Engineer: The target is the DUF7673 domain-containing protein: MEDRVRFALEKLLNVAHGDSGQSRRVANFILAWWNAEVHGGFDLTDLANLDRDVCEDMVTVFAWLAREEDVVYPDAYKPEIIQIIRRWRPHIEID

The starting nanobody, numbered sequentially along its chain, is: QVQLQESGGGLVQAGGSLRLSCTTSGFTSSIGFNSWFRQAPGEEREFVGAISNRGGSTDYADSVEGRFTISRDNAKNTFYLQMNSLKTEDTAVYYCARADAGSAVGRRPEDWDVWGQGTQVTVSS

In silico complex, binder last:
Amino acid sequence: MEDRVRFALEKLLNVAHGDSGQSRRVANFILAWWNAEVHGGFDLTDLANLDRDVCEDMVTVFAWLAREEDVVYPDAYKPEIIQIIRRWRPHIEID
Amino acid sequence: QVQLQESGGGLVQAGGSLRLSCTTSGFTSSIGFNSWFRQAPGEEREFVGAISNRGGSTDYADSVEGRFTISRDNAKNTFYLQMNSLKTEDTAVYYCARADAGSAVGRRPEDWDVWGQGTQVTVSS
């Protein structure tokens, strides 16, 4: 992953750690990549409810991912993604 | 409360080099971003570059890419702007800034939460 794409991904992770509606939508994007079967997908119409810069970061990551020949996951950011799961998928801990 | 302090500004001849420092005090998280901006007299603040705190990835304005490098020393809570091949157009007050978790990080001054007081860089011909 080149530095430009990694910077965009880290900006998205940063947003997803917030507590806003934008934070929730960005979390959905990250978690759809991480494990869509468990965490659900990303609704493309949510792009209308995100800041332009956030949308452009999503495009940067998505374009890079679309050009990869192998399946790749953001494993280096697992600790941050676990925090995102705890915040935005609280049903795991309802029991 | 997070506070930022720039240092290392001064007078340098065109073609020369200078290294700025930004020291962070108060609470800092492993998530977030630090940046450099600059402002010439009569102009708006201009994005120079940014670095992520977690991964150390960087983004640079086109006007400085290849000449300027941002780095971080986590042990000292300090990040740096190494400026090489300086031009008279680089003359400005340089500011460091920080954006914490939850912020939409971008290239506009309003995207950044905390600011230093600035340090003058003057590049003579």

Analyst: All structures and binding effects discussed here are predicted rather than measured.

Engineer: What happens with F33H in the binder's CDR1 and S103D in CDR3?

Analyst: That mutant comes out far behind the starting design in the prediction. Binder F33 rests against target F7, E10, K11 and N14 along a helix, and the S103 backbone hydrogen-bonds to that same N14. The mutant has no reliable pose. A smaller, more polar ring may cover the helix poorly, though the added charge could also matter.

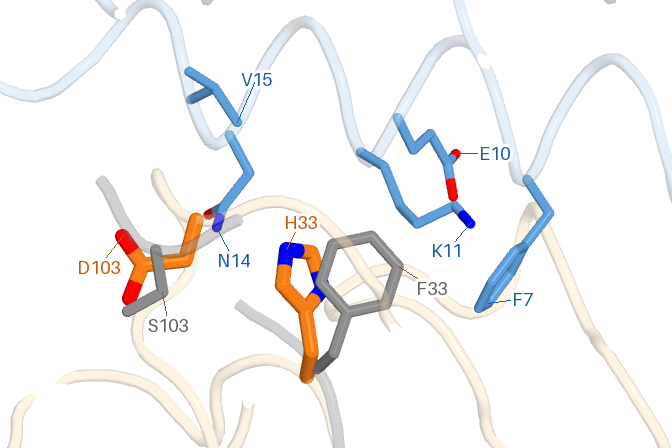
F33H and S103D overlaid on the starting pose, with old side chains gray, new ones orange, and target F7, E10, K11 and N14 blue. These views use one predicted model apiece and draw its polar contacts as dashes; the text goes by what most predictions agree on, which may be fewer bonds.

Engineer: With the start still the parent, how about A50T and R54D in CDR2, plus R108Q in CDR3?

Analyst: The prediction puts it far behind. In the parent, A50 touches target F7, R108 grazes target D53, and R54 meets target A76 and Y77 while forming a salt bridge with target E80. Aspartate would turn that attraction into repulsion, a plausible cause, but the mutant's placement is uncertain.

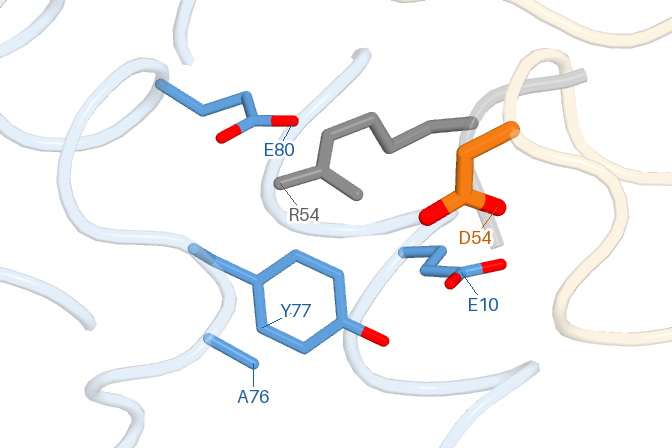
R54D beside target E10, A76, Y77 and E80.

Engineer: And T58N with D59W, both in CDR2?

Analyst: This pair comes out behind. The parent's T58 hydrogen-bonds to target D3, and its D59 lies against target F7. Tryptophan may be too bulky there, although there is no dependable pose to confirm it.

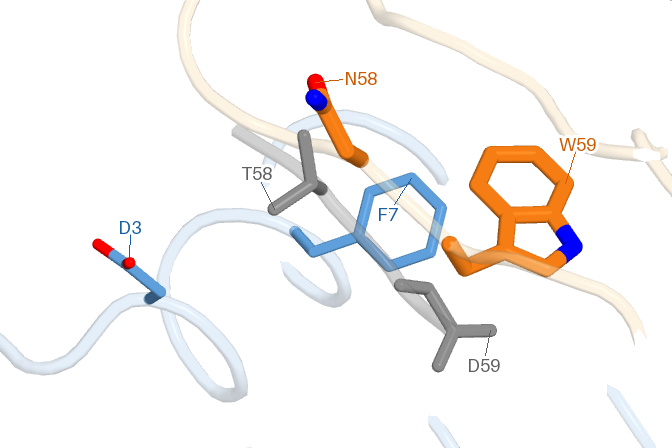
D59W and T58N near target D3 and F7.

Engineer: What do A50R, T58R and D59Y do in CDR2?

Analyst: They leave the mutant far behind, with no clear binding position. Binder A50 and D59 both meet target F7, with T58 bonded to target D3 nearby. Three larger side chains probably crowd a patch that short ones fit.

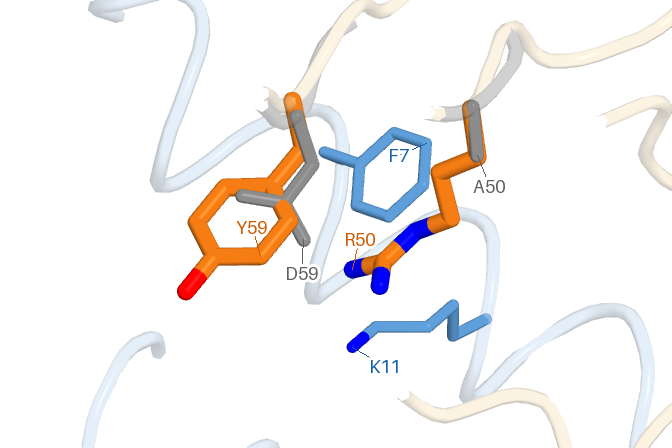
D59Y and A50R overlaid on the parent's pose, by target F7 and K11.

Engineer: What if T58N is paired with V105T in CDR3?

Analyst: It falls behind in the prediction. The parent's V105 leans on target K11, and threonine, though similar in shape, may suit lysine's hydrocarbon stretch less well. T58N could also disturb the bonds to target D3. The new contacts cannot be assigned reliably.

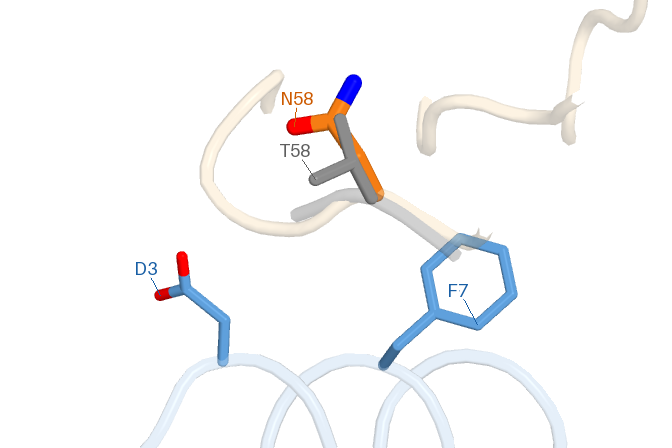
T58N beside target D3 and F7.

Engineer: How do D100L and S103T fare in CDR3?

Analyst: They come out ahead, and this mutant becomes the parent. Both positions hydrogen-bond to target N14 through their backbones, before and after, while binder G55 loses a bond to target R6. The contacts therefore don't explain the gain. Shedding a charge or steadying the loop might help, but neither replacement is isolated.

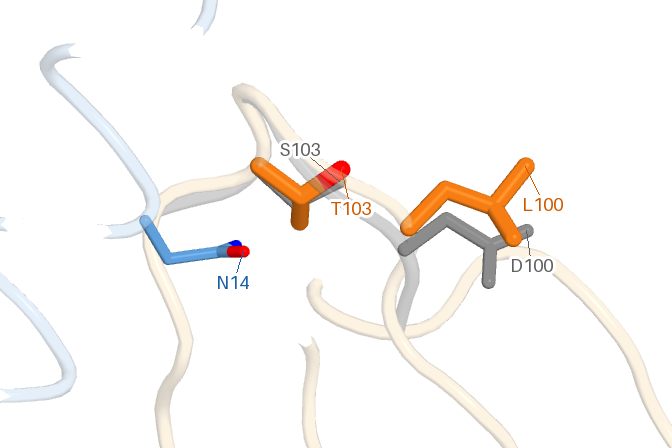
S103T and D100L around target N14.

Engineer: From that parent, what about T58L in CDR2 and L100Q in CDR3?

Analyst: The mutant lands far behind, without a trustworthy pose. Leucine lacks the hydroxyl that binder T58 can offer target D3. Glutamine could keep the backbone bond from position 100 to target N14, but makes that spot more polar. Either change may contribute.

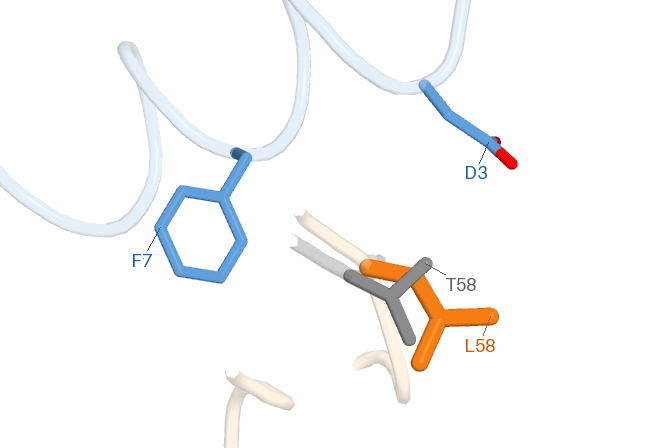
T58L near target D3 and F7.

Engineer: What comes of N53G and R54L in CDR2, with A104V in CDR3?

Analyst: The prediction puts this mutant ahead, so all three carry forward. Binder L54 gives up arginine's salt bridge and instead nestles against target E10, L13 and E80. Binder V104 settles against target V15 and V54, which alanine only brushes. Binder position 53 has no lasting contact either way, while the G32 backbone gains a bond to target N14. Better hydrophobic contact is a likely reason, though the replacements cannot be credited separately.

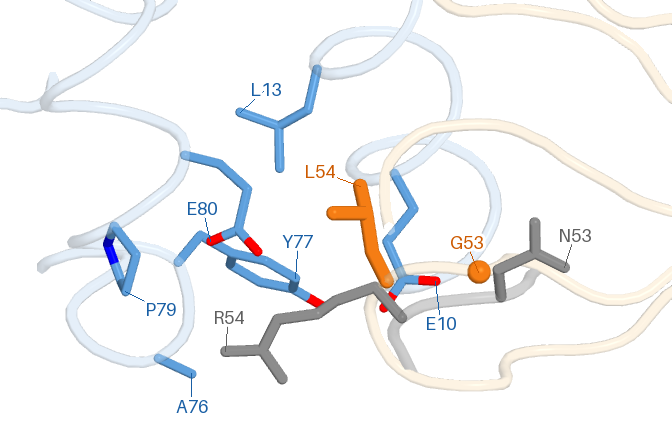
R54L and N53G with target E10, L13, Y77 and E80.

Engineer: And I51Y with D59N, in CDR2?

Analyst: That pair comes out ahead and joins the parent. Binder position 51 makes no persistent target contact with either side chain, and N59 touches target F7 as aspartate does. Nearby, binder L54 trades target E80 for N14, and the S57 backbone gains a bond to target E10. The loop may sit better, and a neutral residue may suit this acidic neighborhood.

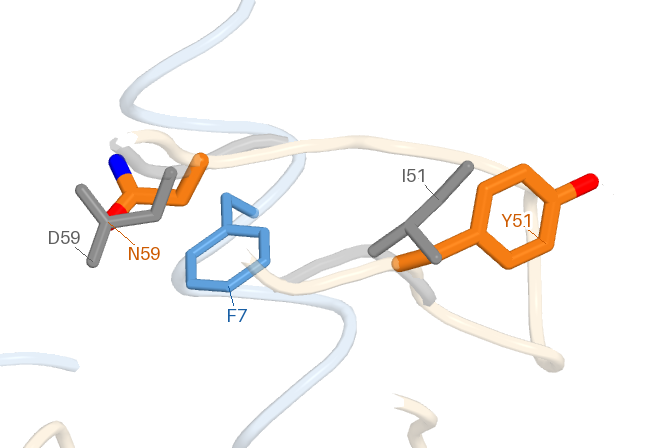
D59N and I51Y with target F7.

Engineer: How about I31F in CDR1, with L100D and A101L in CDR3?

Analyst: It drops far behind in the prediction. Binder I31 rests on target H17, whereas F31 only skims target E80 and Q83. Binder L101 meets target N14 and H17 more fully than alanine, and D100 keeps its backbone bond. However, binder G32 loses target N14, V104 loses target V15, and D111 approaches the like-charged target D53. The local gain seems to come with a poorer overall fit.

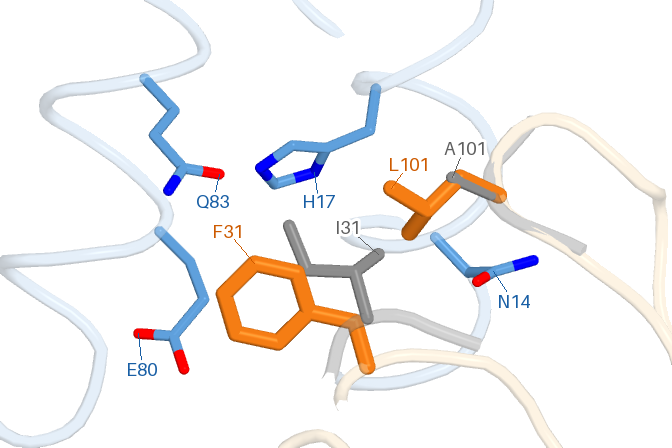
I31F and A101L among target N14, H17, E80 and Q83.

Engineer: What about L54K and S57F in CDR2, with G102I in CDR3?

Analyst: This mutant trails by a wide margin and cannot be placed with confidence. In the parent, L54 touches target L13, S57 hydrogen-bonds to target E10, and G102 pairs backbone to backbone with target N14. Adding charge by a hydrophobic residue, removing a hydroxyl and crowding a close backbone approach could each hurt.

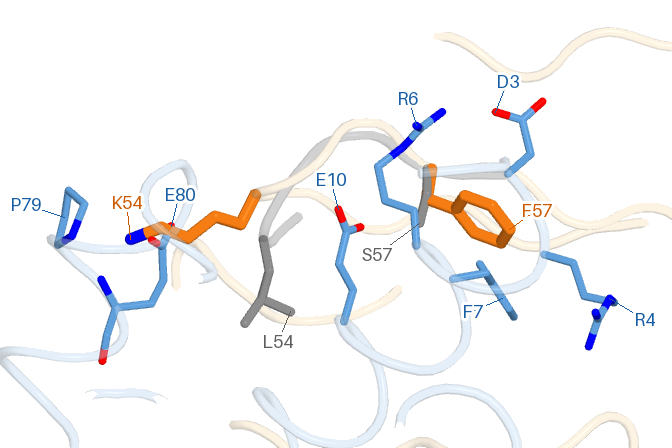
L54K and S57F overlaid on the parent's pose, near target R6, F7, E10 and E80.

Engineer: Where do N59D in CDR2 and A101L and T103S in CDR3 leave things?

Analyst: Far behind the parent. Binder D59 still touches target F7, S103 still bonds to target N14, and L101 now lies against target H17. But binder I31 loses that histidine, G32 and L100 lose their bonds to target N14, and D111 nears target D53. The larger residue at 101 may be displacing CDR1.

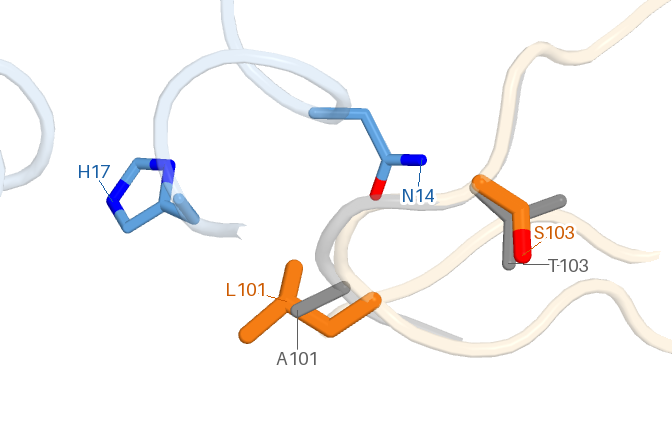
T103S and A101L by target N14 and H17.

Engineer: And F33R in CDR1 with S57K in CDR2?

Analyst: The prediction leaves them far behind, with no settled pose. Positive charges might seem suited to target E10, but the parent already covers it with the F33 ring and hydrogen-bonds to it through S57. Long, flexible side chains probably cannot reproduce that fit.

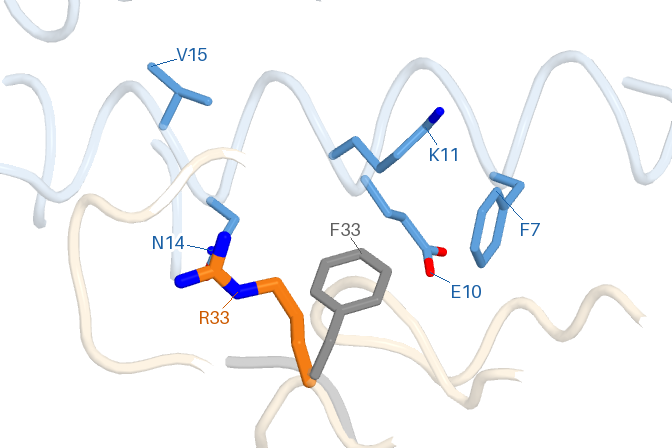
F33R overlaid on the parent's pose, against target F7, E10, K11 and N14.

Engineer: What happens with F33V in CDR1, plus S52L and G55E in CDR2?

Analyst: That mutant also comes out far behind. The parent's S52 side chain and G55 backbone both hydrogen-bond to target E10. Leucine removes the hydroxyl, glutamate brings a like charge, and valine would cover less of the helix than F33. These remain inferences, since the mutant's pose is uncertain.

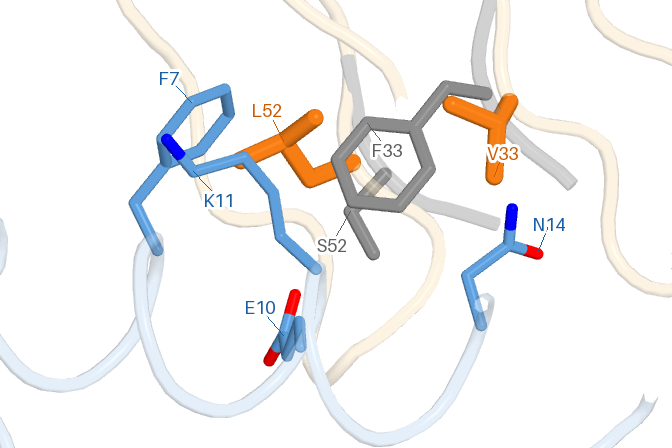
F33V and S52L overlaid on the parent's pose, with target F7, E10, K11 and N14.

Engineer: Suppose N59D and A101L come with R108G in CDR3?

Analyst: They fall far behind in the prediction. Binder D59 keeps target F7, L101 only grazes target N14 and H17, and position 108 has no stable contact before or after. Elsewhere, binder I31 loses target H17, and G32 and S57 lose backbone bonds. All three A101L mutants lose the G32 bond and bring binder D111 near target D53, which casts suspicion on that replacement without isolating it.

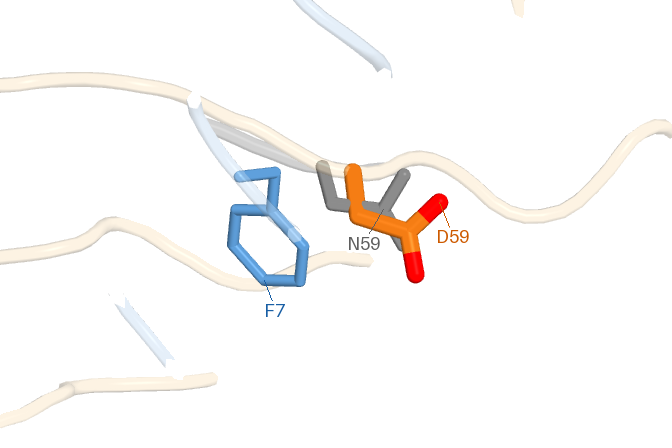
N59D beside target F7.

Engineer: How does I31V in CDR1 do with T103I in CDR3?

Analyst: It comes out behind. Binder V31 retains the contact with target H17, and I103 retains the backbone bond to target N14, so the contacts offer no explanation.

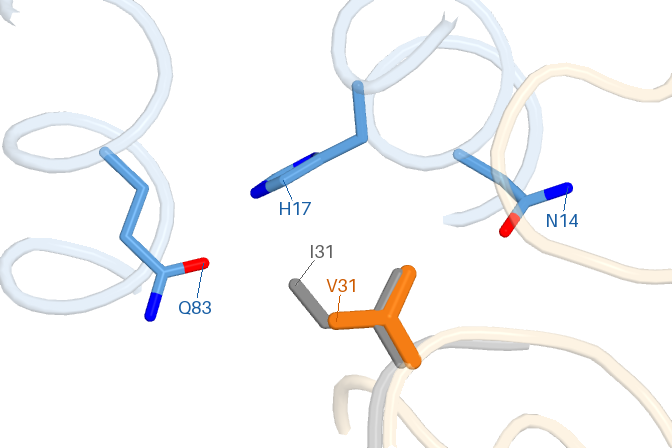
I31V near target N14, H17 and Q83.

Engineer: What about S52N and T58V in CDR2?

Analyst: The prediction places the pair far behind, with no reliable pose. In this parent, T58 only brushes target F7, while S52 both touches and hydrogen-bonds to target E10. Asparagine can form hydrogen bonds too, but may be too long for that spot. A contribution from T58V remains possible.

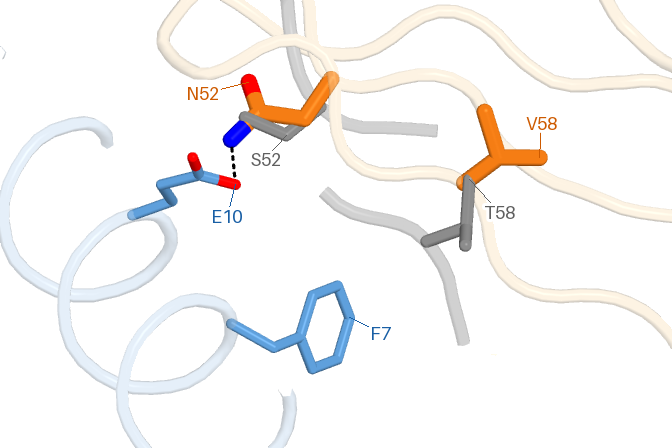
S52N and T58V by target F7 and E10.

Engineer: And F33D in CDR1 with L54I in CDR2?

Analyst: This mutant ends up far behind, its placement unresolved. Aspartate replaces the binder's broad aromatic contact with a negative charge near target E10. That seems the likelier cause, though isoleucine's different branching could also disturb the fit against target E10, L13 and N14.

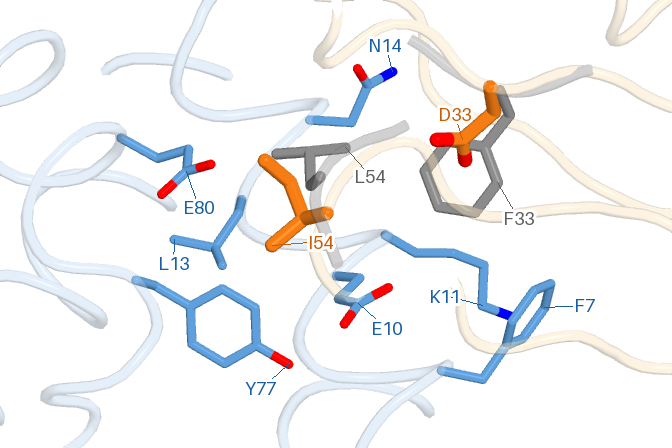
L54I and F33D overlaid on the parent's pose, with target F7, E10, L13 and N14.

Engineer: Which design is best overall?

Analyst: The one carrying I51Y, N53G, R54L, D59N, D100L, S103T and A104V. It comes out far ahead of the start in the prediction, with a confidently modelled interface. Its sequence is: QVQLQESGGGLVQAGGSLRLSCTTSGFTSSIGFNSWFRQAPGEEREFVGAYSGLGGSTNYADSVEGRFTISRDNAKNTFYLQMNSLKTEDTAVYYCARALAGTVVGRRPEDWDVWGQGTQVTVSS

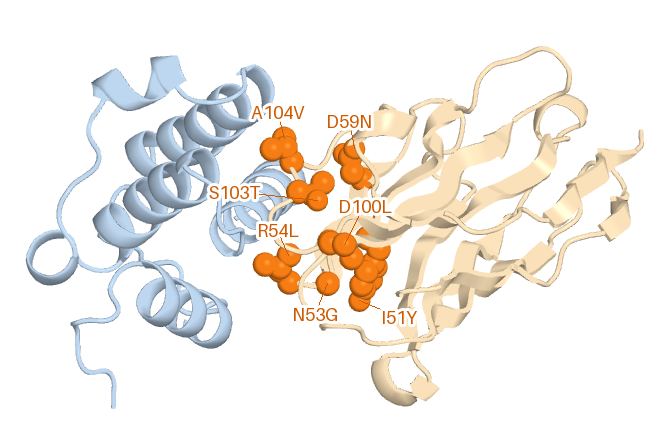
The final complex, with the target pale blue, the binder pale orange, and side chains that differ from the start as orange spheres.

Engineer: So what does this target want from a binder?

Analyst: The predictions favor close coverage of the target helix bearing F7, E10, K11 and N14. Binder F33 spans all four with its aromatic ring. The small binder residues S52, G55 and S57 hydrogen-bond to target E10, while the backbones of G32, L100, G102 and T103 engage target N14, so loop shape probably matters alongside side-chain chemistry.

Around that core, they favor moderately sized hydrophobic side chains on the binder: I31 on target H17, L54 on target L13, V104 on target V15 and V54, and V105 on target K11. Beside target F7, the best design has a small A50 and a neutral N59, and it keeps T58.

They disfavor mutants that replace binder F33, put bulk or charge in the small residues around target E10, enlarge binder A50, A101 or G102, or bring binder D111 toward target D53. Because every mutant combines replacements, these preferences are inferred from groups of changes, and whether any of these designs really binds remains unknown.